User: I'm looking at an antibody Fv modelled on small ribosomal subunit protein uS15. What surface does it cover? These are the sequences, numbered sequentially along each chain rather than by an antibody scheme.
Target, uS15: MPITKEEKQKVIQEFARFPGDTGSTEVQVALLTLRINRLSEHLKVHKKDHHSHRGLLMMVGQRRRLLRYLQREDPERYRALIEKLGIRG
Starting antibody, heavy-chain and light-chain: VH: EVQLVQSGAEVKKPGDSLKISCKGSGYSFTFSYIGWVRQKPGKGLEWMGIIDAFNSDTRYSPSSLGQVSISVDKSISTAYLQWSSLKASDTAMYYCARGTQDVTERGIYYYLAYWGQGTLVTVSS VL: QSVLTQPPSVSAAPGQKVTISCSGSNSNIENNYMSWYQQLPETAPKLLIYENSNRASGIPDRFSGSKSGTSATLGITGLQTGDEADYYCGTWLISEYLWVFGTGTKVTVL

Predicted structure:
Amino acid sequence: MPITKEEKQKVIQEFARFPGDTGSTEVQVALLTLRINRLSEHLKVHKKDHHSHRGLLMMVGQRRRLLRYLQREDPERYRALIEKLGIRG
Amino acid sequence: EVQLVQSGAEVKKPGDSLKISCKGSGYSFTFSYIGWVRQKPGKGLEWMGIIDAFNSDTRYSPSSLGQVSISVDKSISTAYLQWSSLKASDTAMYYCARGTQDVTERGIYYYLAYWGQGTLVTVSS
Amino acid sequence: QSVLTQPPSVSAAPGQKVTISCSGSNSNIENNYMSWYQQLPETAPKLLIYENSNRASGIPDRFSGSKSGTSATLGITGLQTGDEADYYCGTWLISEYLWVFGTGTKVTVL
């Protein structure tokens, strides 16, 4: 099920660091998390969809790289983000 | 800081309905996975089910499916556990817990990093 | 339903080491991350270990976790009276999309 414009906007607004922020690390990680969760829902039903499984792993890798970047640059923002999202750091 | 605050203890009779609550704060309810865990007197922990707060998708343990209902109210960041007709065997401590998402090459995992204080439900005639 | 089996109890004197086993099938243990929970008397459970061996924040290094094949192990060294509690292993079963707890182990400090 594709992510709707409304779902995307809600996540952007919740994680924006300032009004109009669509590109900060927090927003990028939050949007990736939404995509990861949606693809994981798809894979619960379509367990042999190896293409989508590869896509899941690629997005997880991208999220991990952004998180490692944030952790190096600003550990407090990093801790706040993973706690807010409920993800393993 | 992440907090899960549960509704107070309940004393009920068989056949009563009941809805207990778990209110979260200090995190994104949008990205919350809230689990319910039962502990009968003198017994171990038993997972009942989990809800994805974003889309209300639920997974129930086999023993809980059809016996309880798990739901959320996103406007007040609250998850619920609900019975339409309680039984004496429902006497237990009920915990809510927030899942932390972890990922492996095999898929998504959760572990229960944050816990509510528990709600004691006593069902007796 | 899948079962994670733990010994009902273990005991040791203060300062000693105890280990708690958690046994199951490949689908329960070998292929999944294990976590461990401490439940002190009359309190909610608390996360001790995640990802088989990583300590949760604030957990002293006296607590350790490991996994080998179809068995996971929690170790407690330097046993203290405050460690007297019930301990549970647990895992999310990826293929079944279900959570499962172990049967629980009571640790007694002699």

Expert: It covers a mostly helical face with two characters. One part is a nonpolar patch: target Val11, Phe15, Ala30, Leu34 and Leu85. Around it lies a charged rim, with Glu7, Glu14, Glu41 and Glu83 on the acidic side and Lys44, Lys47, Arg63 and Arg88 on the basic side. Heavy-chain Phe31 fills the nonpolar patch, heavy-chain Gln101 hydrogen-bonds to target Asn37 and Arg63, and light-chain Glu51 pairs with target Arg88. Nothing here has been tested at the bench: the structures and all effects on binding are a model's predictions.

User: Round one makes two substitutions: heavy-chain tyrosine 111 to glutamine and light-chain tyrosine 97 to phenylalanine. What did the old residues do?

Expert: Tyr111, in CDR-H3, only grazes target Arg88. Tyr97, in CDR-L3, lies against target Lys44. With both changed, predicted binding is reduced, so the starting design remains the current lead. Phe97 still rests on Lys44, while Gln111 has no lasting contact. Elsewhere, heavy-chain Thr100 loses its packing on Ile87 and heavy-chain Tyr114 its hydrogen bond to Glu83. Those losses may explain the drop, but the pair can't be separated.

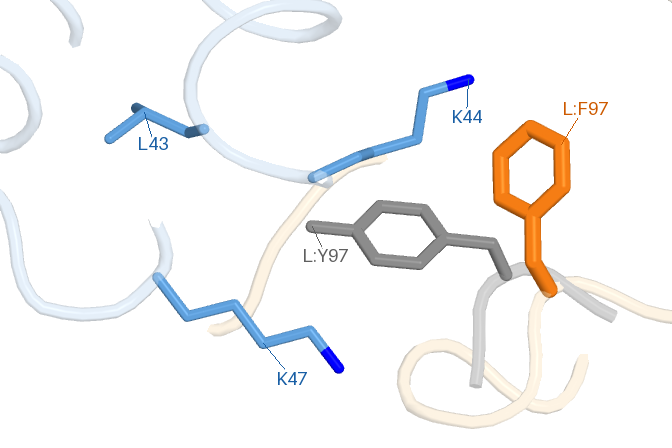
Light-chain tyrosine 97 to phenylalanine near target Leu43, Lys44 and Lys47, with the old side chain gray, the new one orange and the target residues blue. The close-ups each come from a single predicted structure, whose polar contacts are dashed; a bond that most other predictions lack is treated as absent in the text.

User: Round two is light-chain serine 95 to threonine, also in CDR-L3. What is at stake?

Expert: A hydrogen bond from the backbone of Ser95 to target Lys47. The substitution is predicted to be neutral, and the lead stays as it was. Thr95 makes only slight contact with Lys47 and the hydrogen bond is gone, which suggests that this bond contributes little to the computed binding.

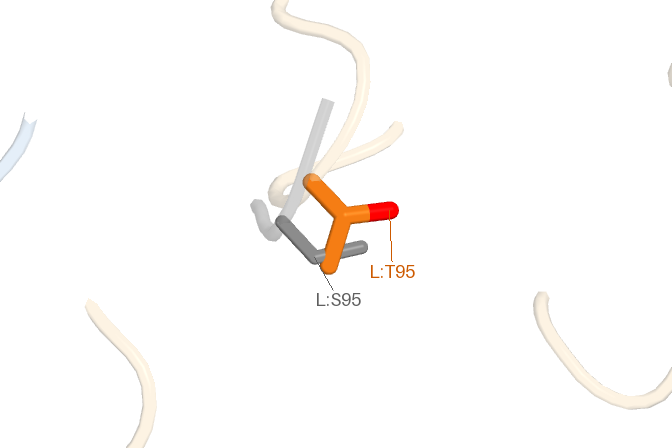
Light-chain serine 95 to threonine, with no target residue close enough to be drawn.

User: In round three, heavy-chain serine 28 becomes isoleucine and heavy-chain glutamine 101 becomes histidine. Where do they sit?

Expert: Ser28 is in CDR-H1. It hydrogen-bonds to target Glu14, packs against Phe15 and Lys84, and shares a backbone-to-backbone hydrogen bond with Lys84. Gln101 is in CDR-H3, bonded to Asn37 and Arg63, paired through its backbone with Gly86 and Arg88, and resting on Ile87. Computed binding goes down sharply, and the lead is kept. The model no longer settles on a reliable arrangement of the complex, so there are no new contacts to read. Isoleucine's side chain cannot hydrogen-bond to Glu14, a plausible part of the problem, though His101 may matter as much.

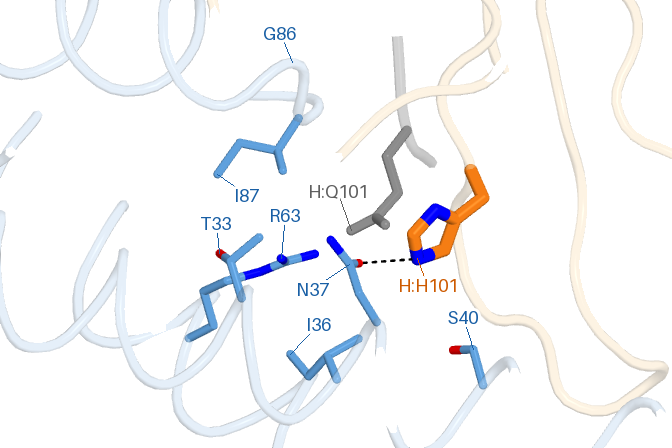
Heavy-chain glutamine 101 to histidine near target Thr33, Ile36, Asn37, Ser40, Arg63, Gly86 and Ile87.

User: Round four returns to CDR-L3, with light-chain serine 95 to isoleucine and light-chain tyrosine 97 to lysine.

Expert: The old residues are the ones bonded to Lys47 through the backbone and packed on Lys44. Together the substitutions are predicted to be strongly deleterious, and they are not carried forward. Neither new residue keeps a stable target contact, and heavy-chain Gln101 loses its hydrogen bond to Arg63. A likely reason is charge: Lys97 brings a positive group towards a target region already rich in lysine.

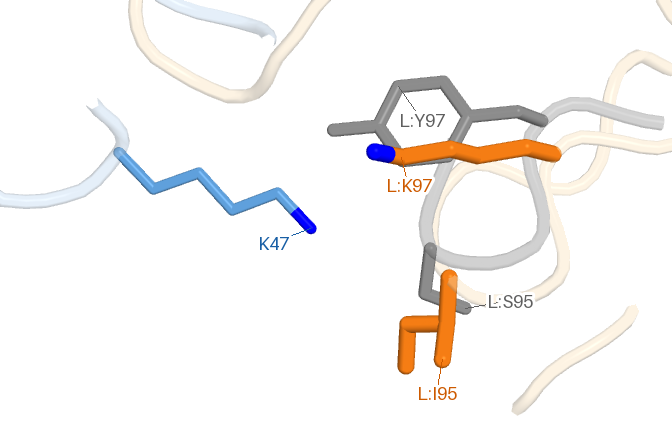
Light-chain tyrosine 97 to lysine and serine 95 to isoleucine near target Lys47, with the old binder laid onto the new pose.

User: Round five pairs heavy-chain arginine 59 to lysine with heavy-chain glutamate 105 to asparagine. What were those two doing?

Expert: Arg59, in CDR-H2, sits near target Lys44, positive beside positive. Glu105, in CDR-H3, hydrogen-bonds to His53 through its backbone. Predicted binding is greatly reduced, and the lead doesn't change. The complex can't be placed with confidence. The old contacts don't explain why: lysine keeps arginine's charge, and asparagine still has a backbone to offer His53.

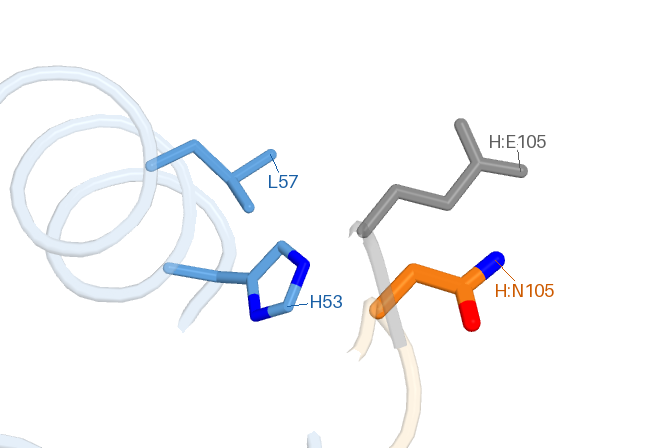
Heavy-chain glutamate 105 to asparagine near target His53 and Leu57.

User: Round six has heavy-chain threonine 30 to leucine and light-chain serine 95 to tyrosine.

Expert: Thr30, in CDR-H1, hydrogen-bonds to target Glu14, and Ser95 holds Lys47 through its backbone. Predicted binding is improved, and both substitutions enter the current lead. Tyr95 keeps the backbone bond. Leu30 gives up the hydrogen bond for light contact with Lys10 and Glu14. Perhaps a nonpolar side chain suits this edge of the greasy patch better, but the two changes arrive together, so the credit is shared for now.

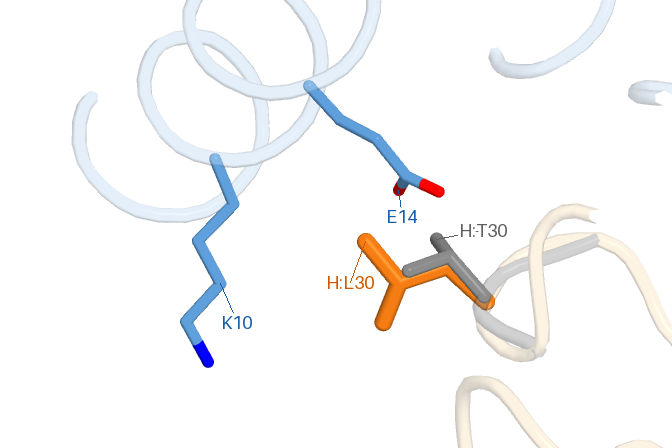
Heavy-chain threonine 30 to leucine near target Lys10 and Glu14.

User: Round seven is a single substitution, heavy-chain phenylalanine 31 to methionine. What does Phe31 touch in the lead?

Expert: It is the CDR-H1 residue in the nonpolar patch, against target Val11, Phe15, Thr33, Leu34 and Leu85. The change to methionine is predicted to be beneficial, and Met31 joins the lead. It keeps all those neighbours except Val11. Nearby, heavy-chain Tyr33 now packs on Asn37 and hydrogen-bonds to Glu41, and heavy-chain Asp52 packs on Glu41. Two contacts disappear: Glu105 with His53, and Tyr114 with Glu83. Methionine's flexible, nonpolar chain probably fills the patch well enough while letting its neighbours settle.

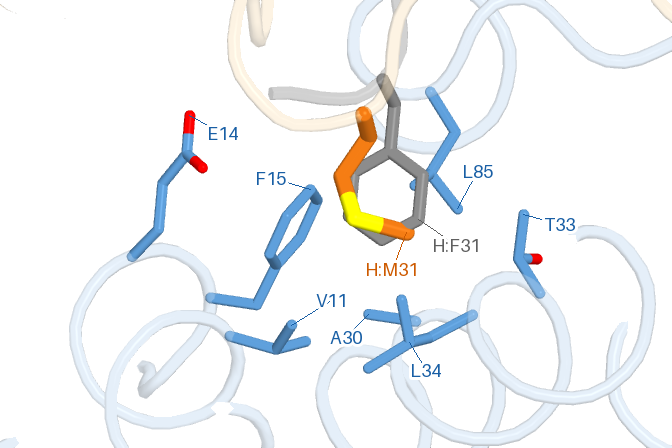
Heavy-chain phenylalanine 31 to methionine near target Val11, Glu14, Phe15, Ala30, Thr33, Leu34 and Leu85.

User: Round eight takes heavy-chain phenylalanine 54 to aspartate and light-chain tyrosine 97 to leucine.

Expert: Phe54, in CDR-H2, packs on target Glu7, Val11 and Leu34, while Tyr97 covers Lys44. Computed binding falls steeply, and the lead stands. No dependable pose emerges for the pair. Aspartate is a poor stand-in for phenylalanine here, since it is charged where Val11 and Leu34 are nonpolar and shares its negative sign with Glu7. Leu97 could add to the damage.

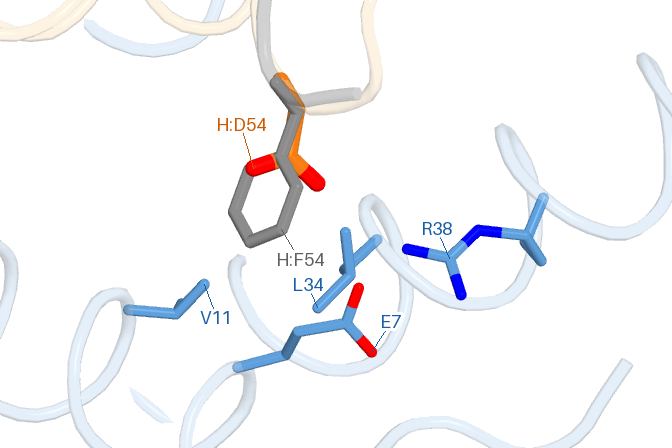
Heavy-chain phenylalanine 54 to aspartate near target Glu7, Val11, Leu34 and Arg38, with the variant laid onto the earlier design's pose.

User: In round nine, heavy-chain leucine 30 goes to tyrosine and heavy-chain glutamine 101 to isoleucine.

Expert: Leu30 now packs on target Lys10. Gln101 still has its bonds to Asn37 and Arg63, its backbone pairing with Gly86 and Arg88, and its packing on Ile87. This pair is predicted to be markedly deleterious, and the lead keeps Leu30 and Gln101. Tyr30 actually touches more, reaching both Lys10 and Val11. Ile101 keeps only the backbone pairing, and the Tyr33 and Asp52 contacts with Asn37 and Glu41 vanish too. The likeliest cause is that isoleucine has no polar group to offer Asn37 and Arg63.

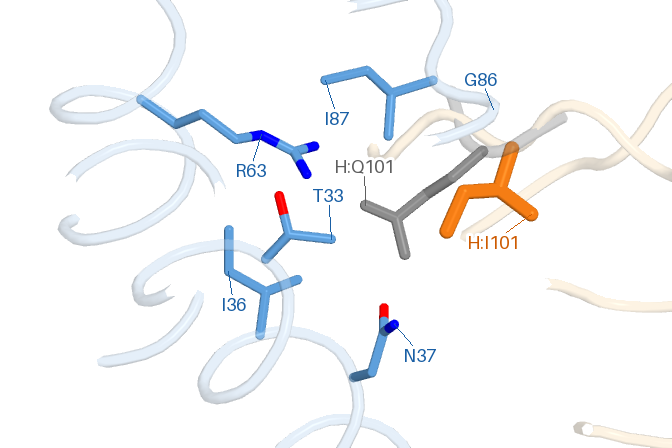
Heavy-chain glutamine 101 to isoleucine near target Thr33, Ile36, Asn37, Arg63, Gly86 and Ile87.

User: Round ten stays in CDR-H3: heavy-chain glycine 99 to tryptophan and heavy-chain glutamine 101 to aspartate.

Expert: Gly99 just brushes target Gly86, and Gln101 has the same set of contacts as before. Predicted binding is again strongly reduced, leaving the lead untouched, and the model finds no trustworthy arrangement. Tryptophan is far bulkier than glycine and may not fit this close to the target. Aspartate, shorter than glutamine and charged, is an equally possible culprit.

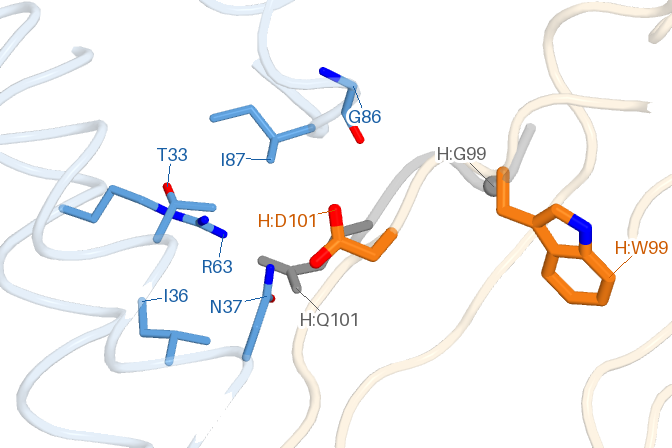
Heavy-chain glutamine 101 to aspartate and glycine 99 to tryptophan near target Thr33, Ile36, Asn37, Arg63, Gly86 and Ile87.

User: Round eleven makes heavy-chain arginine 59 an aspartate and heavy-chain aspartate 102 a proline. Arginine beside lysine looks awkward to begin with.

Expert: Arg59 packs on target Lys44 and lies close to Lys47, so like charges do meet there. Asp102, in CDR-H3, packs on Arg88. Even so, computed binding goes down by a large margin, and neither change is kept. Asp59 does form a salt bridge with Lys44, but Pro102 only skims Arg63, Gln101 loses its bond to Arg63, and Asp52 leaves Glu41. Removing the negative charge beside Arg88 may cost more than the new salt bridge returns.

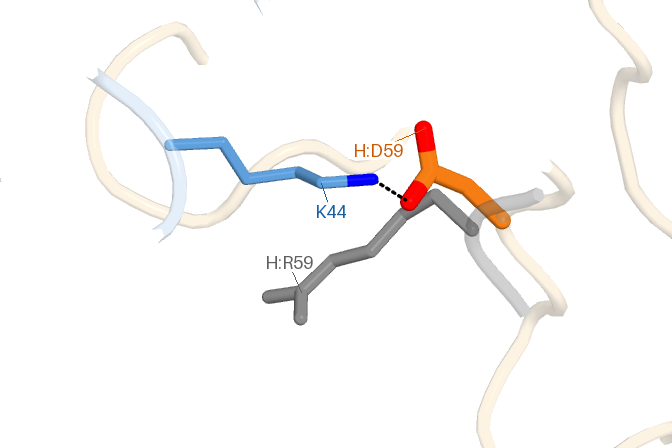
Heavy-chain arginine 59 to aspartate near target Lys44.

User: Round twelve is light-chain tyrosine 95 back to serine, on its own.

Expert: Tyr95 holds target Lys47 through its backbone. Predicted binding is essentially unchanged, and the lead retains tyrosine. Ser95 makes the same backbone bond, which would explain the tie. It also hints that the gain in round six came mainly from Leu30.

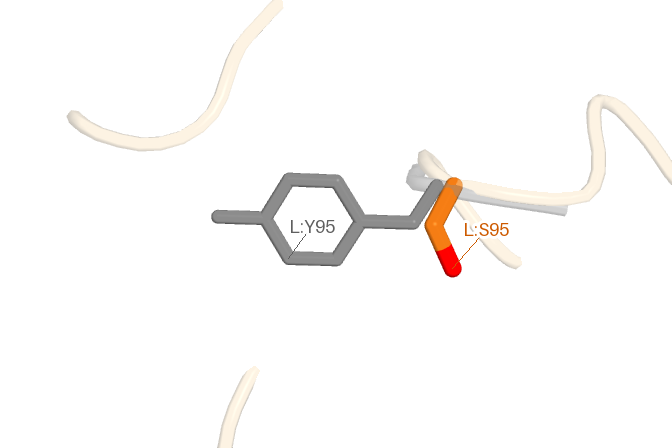
Light-chain tyrosine 95 to serine, with no target residue close enough to be drawn.

User: Round thirteen combines heavy-chain asparagine 55 to aspartate with light-chain asparagine 54 to lysine.

Expert: Asn55, in CDR-H2, hydrogen-bonds to target Glu41. Asn54, in CDR-L2, hardly meets Arg88. The pair is predicted to be neutral, so the lead is retained. Asp55 gains a salt bridge with Arg38 but faces Glu41 with the same charge, and Lys54 likewise sits near Arg88. Attraction and repulsion probably cancel.

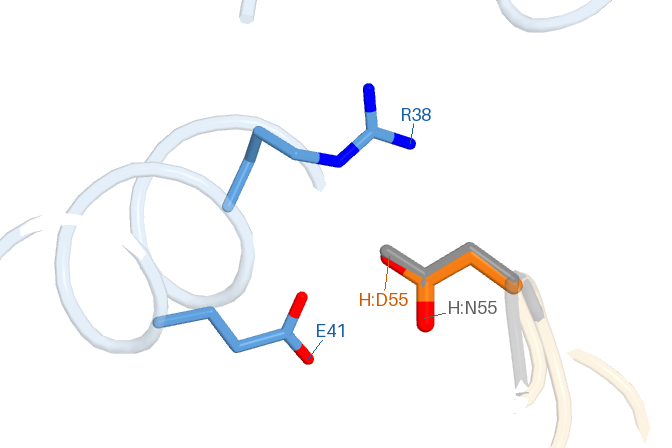
Heavy-chain asparagine 55 to aspartate near target Arg38 and Glu41.

User: Round fourteen has heavy-chain glycine 99 to leucine and heavy-chain glutamate 105 to aspartate.

Expert: Both old CDR-H3 residues are marginal in the lead: Gly99 skims target Gly86, and Glu105 skims Leu57. Predicted binding is improved, and both substitutions are carried forward. Yet Leu99 and Asp105 touch the target as lightly as their predecessors. The gains lie elsewhere: heavy-chain Thr58 forms a backbone hydrogen bond to Lys44, and Thr100 packs on Arg88. The direct contacts don't show why, or which change matters more.

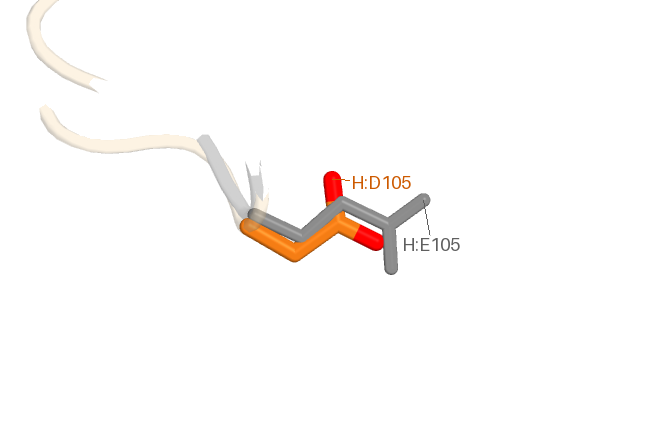
Heavy-chain glutamate 105 to aspartate, with no target residue close enough to be drawn.

User: Round fifteen is heavy-chain serine 28 to asparagine with heavy-chain isoleucine 108 to threonine.

Expert: Ser28 still has its bonds to target Glu14 and Lys84 and its packing on Phe15 and Lys84. Ile108, in CDR-H3, packs on Ile36 and Leu56. Together the changes are predicted to be severely deleterious, and the lead holds. Asn28 preserves both hydrogen bonds, but Thr108 merely grazes Ser40, and Tyr33 and Asp52 shift from Glu41 to Arg38. Threonine is smaller and more polar than isoleucine, so lost nonpolar packing is the likelier cause, though not an isolated one.

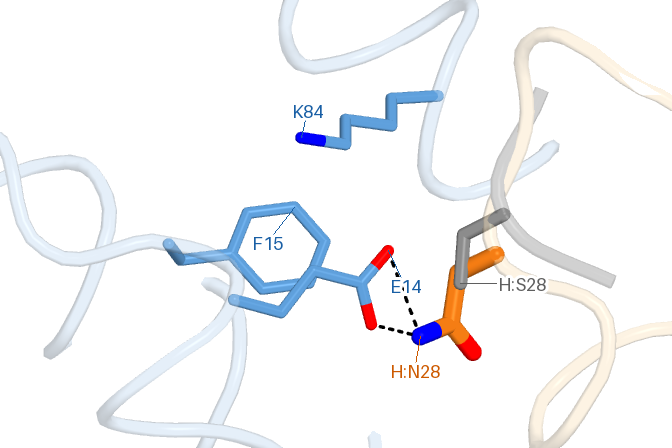
Heavy-chain serine 28 to asparagine near target Glu14, Phe15 and Lys84.

User: Round sixteen changes heavy-chain threonine 58 to serine and heavy-chain tyrosine 114 to aspartate.

Expert: Thr58, in CDR-H2, bonds to target Lys44 through its backbone, and Tyr114, in CDR-H3, scarcely reaches Glu83. Predicted binding is about level, and the lead stays put. Ser58 repeats the backbone bond, while Asp114 has no steady contact. Some neighbours do lose contacts, including heavy-chain Arg98 with the backbone of Lys84, and the contacts don't show what offsets this.

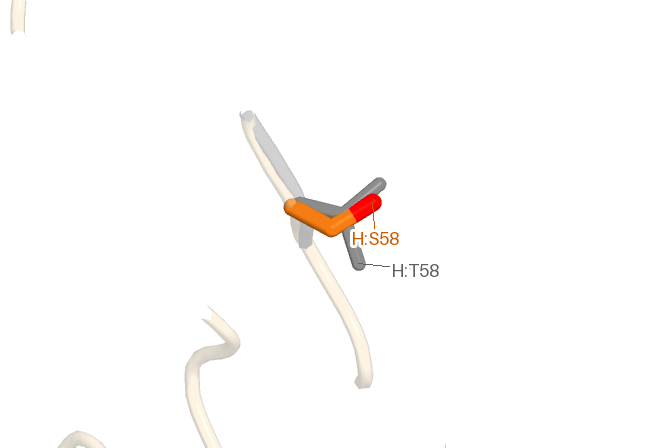
Heavy-chain threonine 58 to serine, with no target residue close enough to be drawn.

User: Round seventeen is light-chain tyrosine 50 to aspartate, in the framework beside CDR-L2.

Expert: Tyr50 packs on target Arg88. The swap leaves computed binding much the same, and tyrosine stays in the lead. Asp50 forms a salt bridge with Arg88 instead, so one favourable contact seems to replace another.

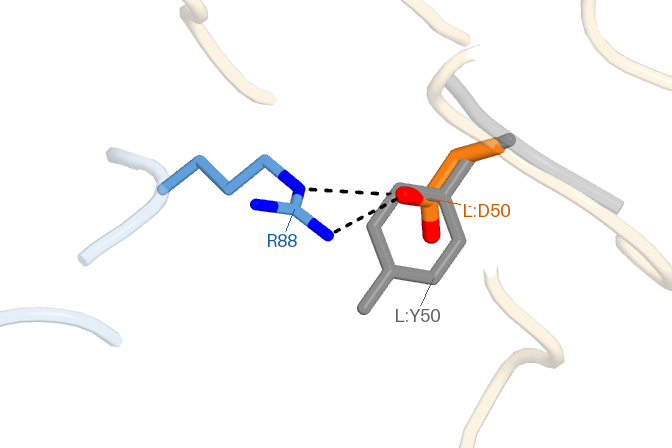
Light-chain tyrosine 50 to aspartate near target Arg88.

User: Which design is best overall, and how does it differ from the start?

Expert: The best is the lead set in round fourteen, whose predicted binding is far better than the starting design's. It carries heavy-chain Leu30, Met31, Leu99 and Asp105, plus light-chain Tyr95.
Best design, heavy-chain and light-chain: VH: EVQLVQSGAEVKKPGDSLKISCKGSGYSFLMSYIGWVRQKPGKGLEWMGIIDAFNSDTRYSPSSLGQVSISVDKSISTAYLQWSSLKASDTAMYYCARLTQDVTDRGIYYYLAYWGQGTLVTVSS VL: QSVLTQPPSVSAAPGQKVTISCSGSNSNIENNYMSWYQQLPETAPKLLIYENSNRASGIPDRFSGSKSGTSATLGITGLQTGDEADYYCGTWLIYEYLWVFGTGTKVTVL

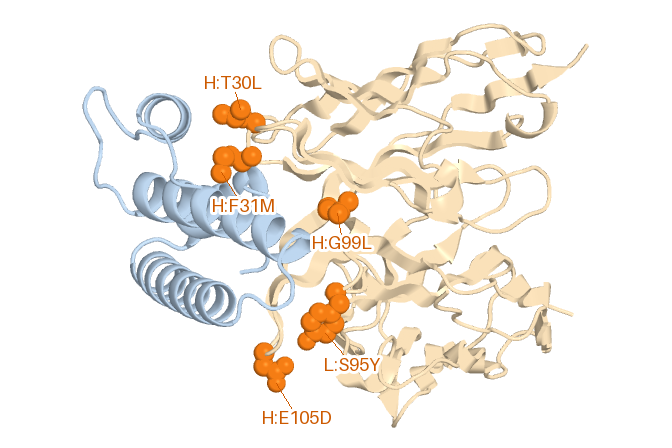
The whole final complex, with the target pale blue, the binder pale orange and the side chains that differ from the start as orange spheres.

User: So what does this target want from a binder?

Expert: The predictions favor nonpolar side chains from heavy-chain CDR-H1 and CDR-H2 on the greasy patch. Methionine at 31 is the clearest case, as it was changed alone; leucine at 30 and phenylalanine at 54 fit the same pattern. Ile108 extends it towards target Ile36 and Leu56.

Heavy-chain 101 calls for glutamine, uncharged but polar, to reach Asn37 and Arg63. Histidine, isoleucine and aspartate all coincide with large predicted losses, though each came with a partner. Ser28 is also best left alone, with the same caveat.

Near the basic residues, the predictions favor keeping light-chain Glu51 and heavy-chain Asp102 by Arg88, and light-chain Tyr97 on Lys44. Adding positive charge at light-chain 97 looks unwise. Heavy-chain Arg59 is a warning against judging by charge alone: it sits by lysines, yet both rounds that replaced it fared far worse, again with partners.

There is freedom at light-chain 95, where serine serves as well as tyrosine, and at light-chain 50, where aspartate matches tyrosine. At heavy-chain 99, leucine appears in an improved pair and tryptophan in a poor one, so a bulky aromatic there is a risk. What to avoid above all is putting charge into the nonpolar patch, or trading away Gln101's polar contacts for grease.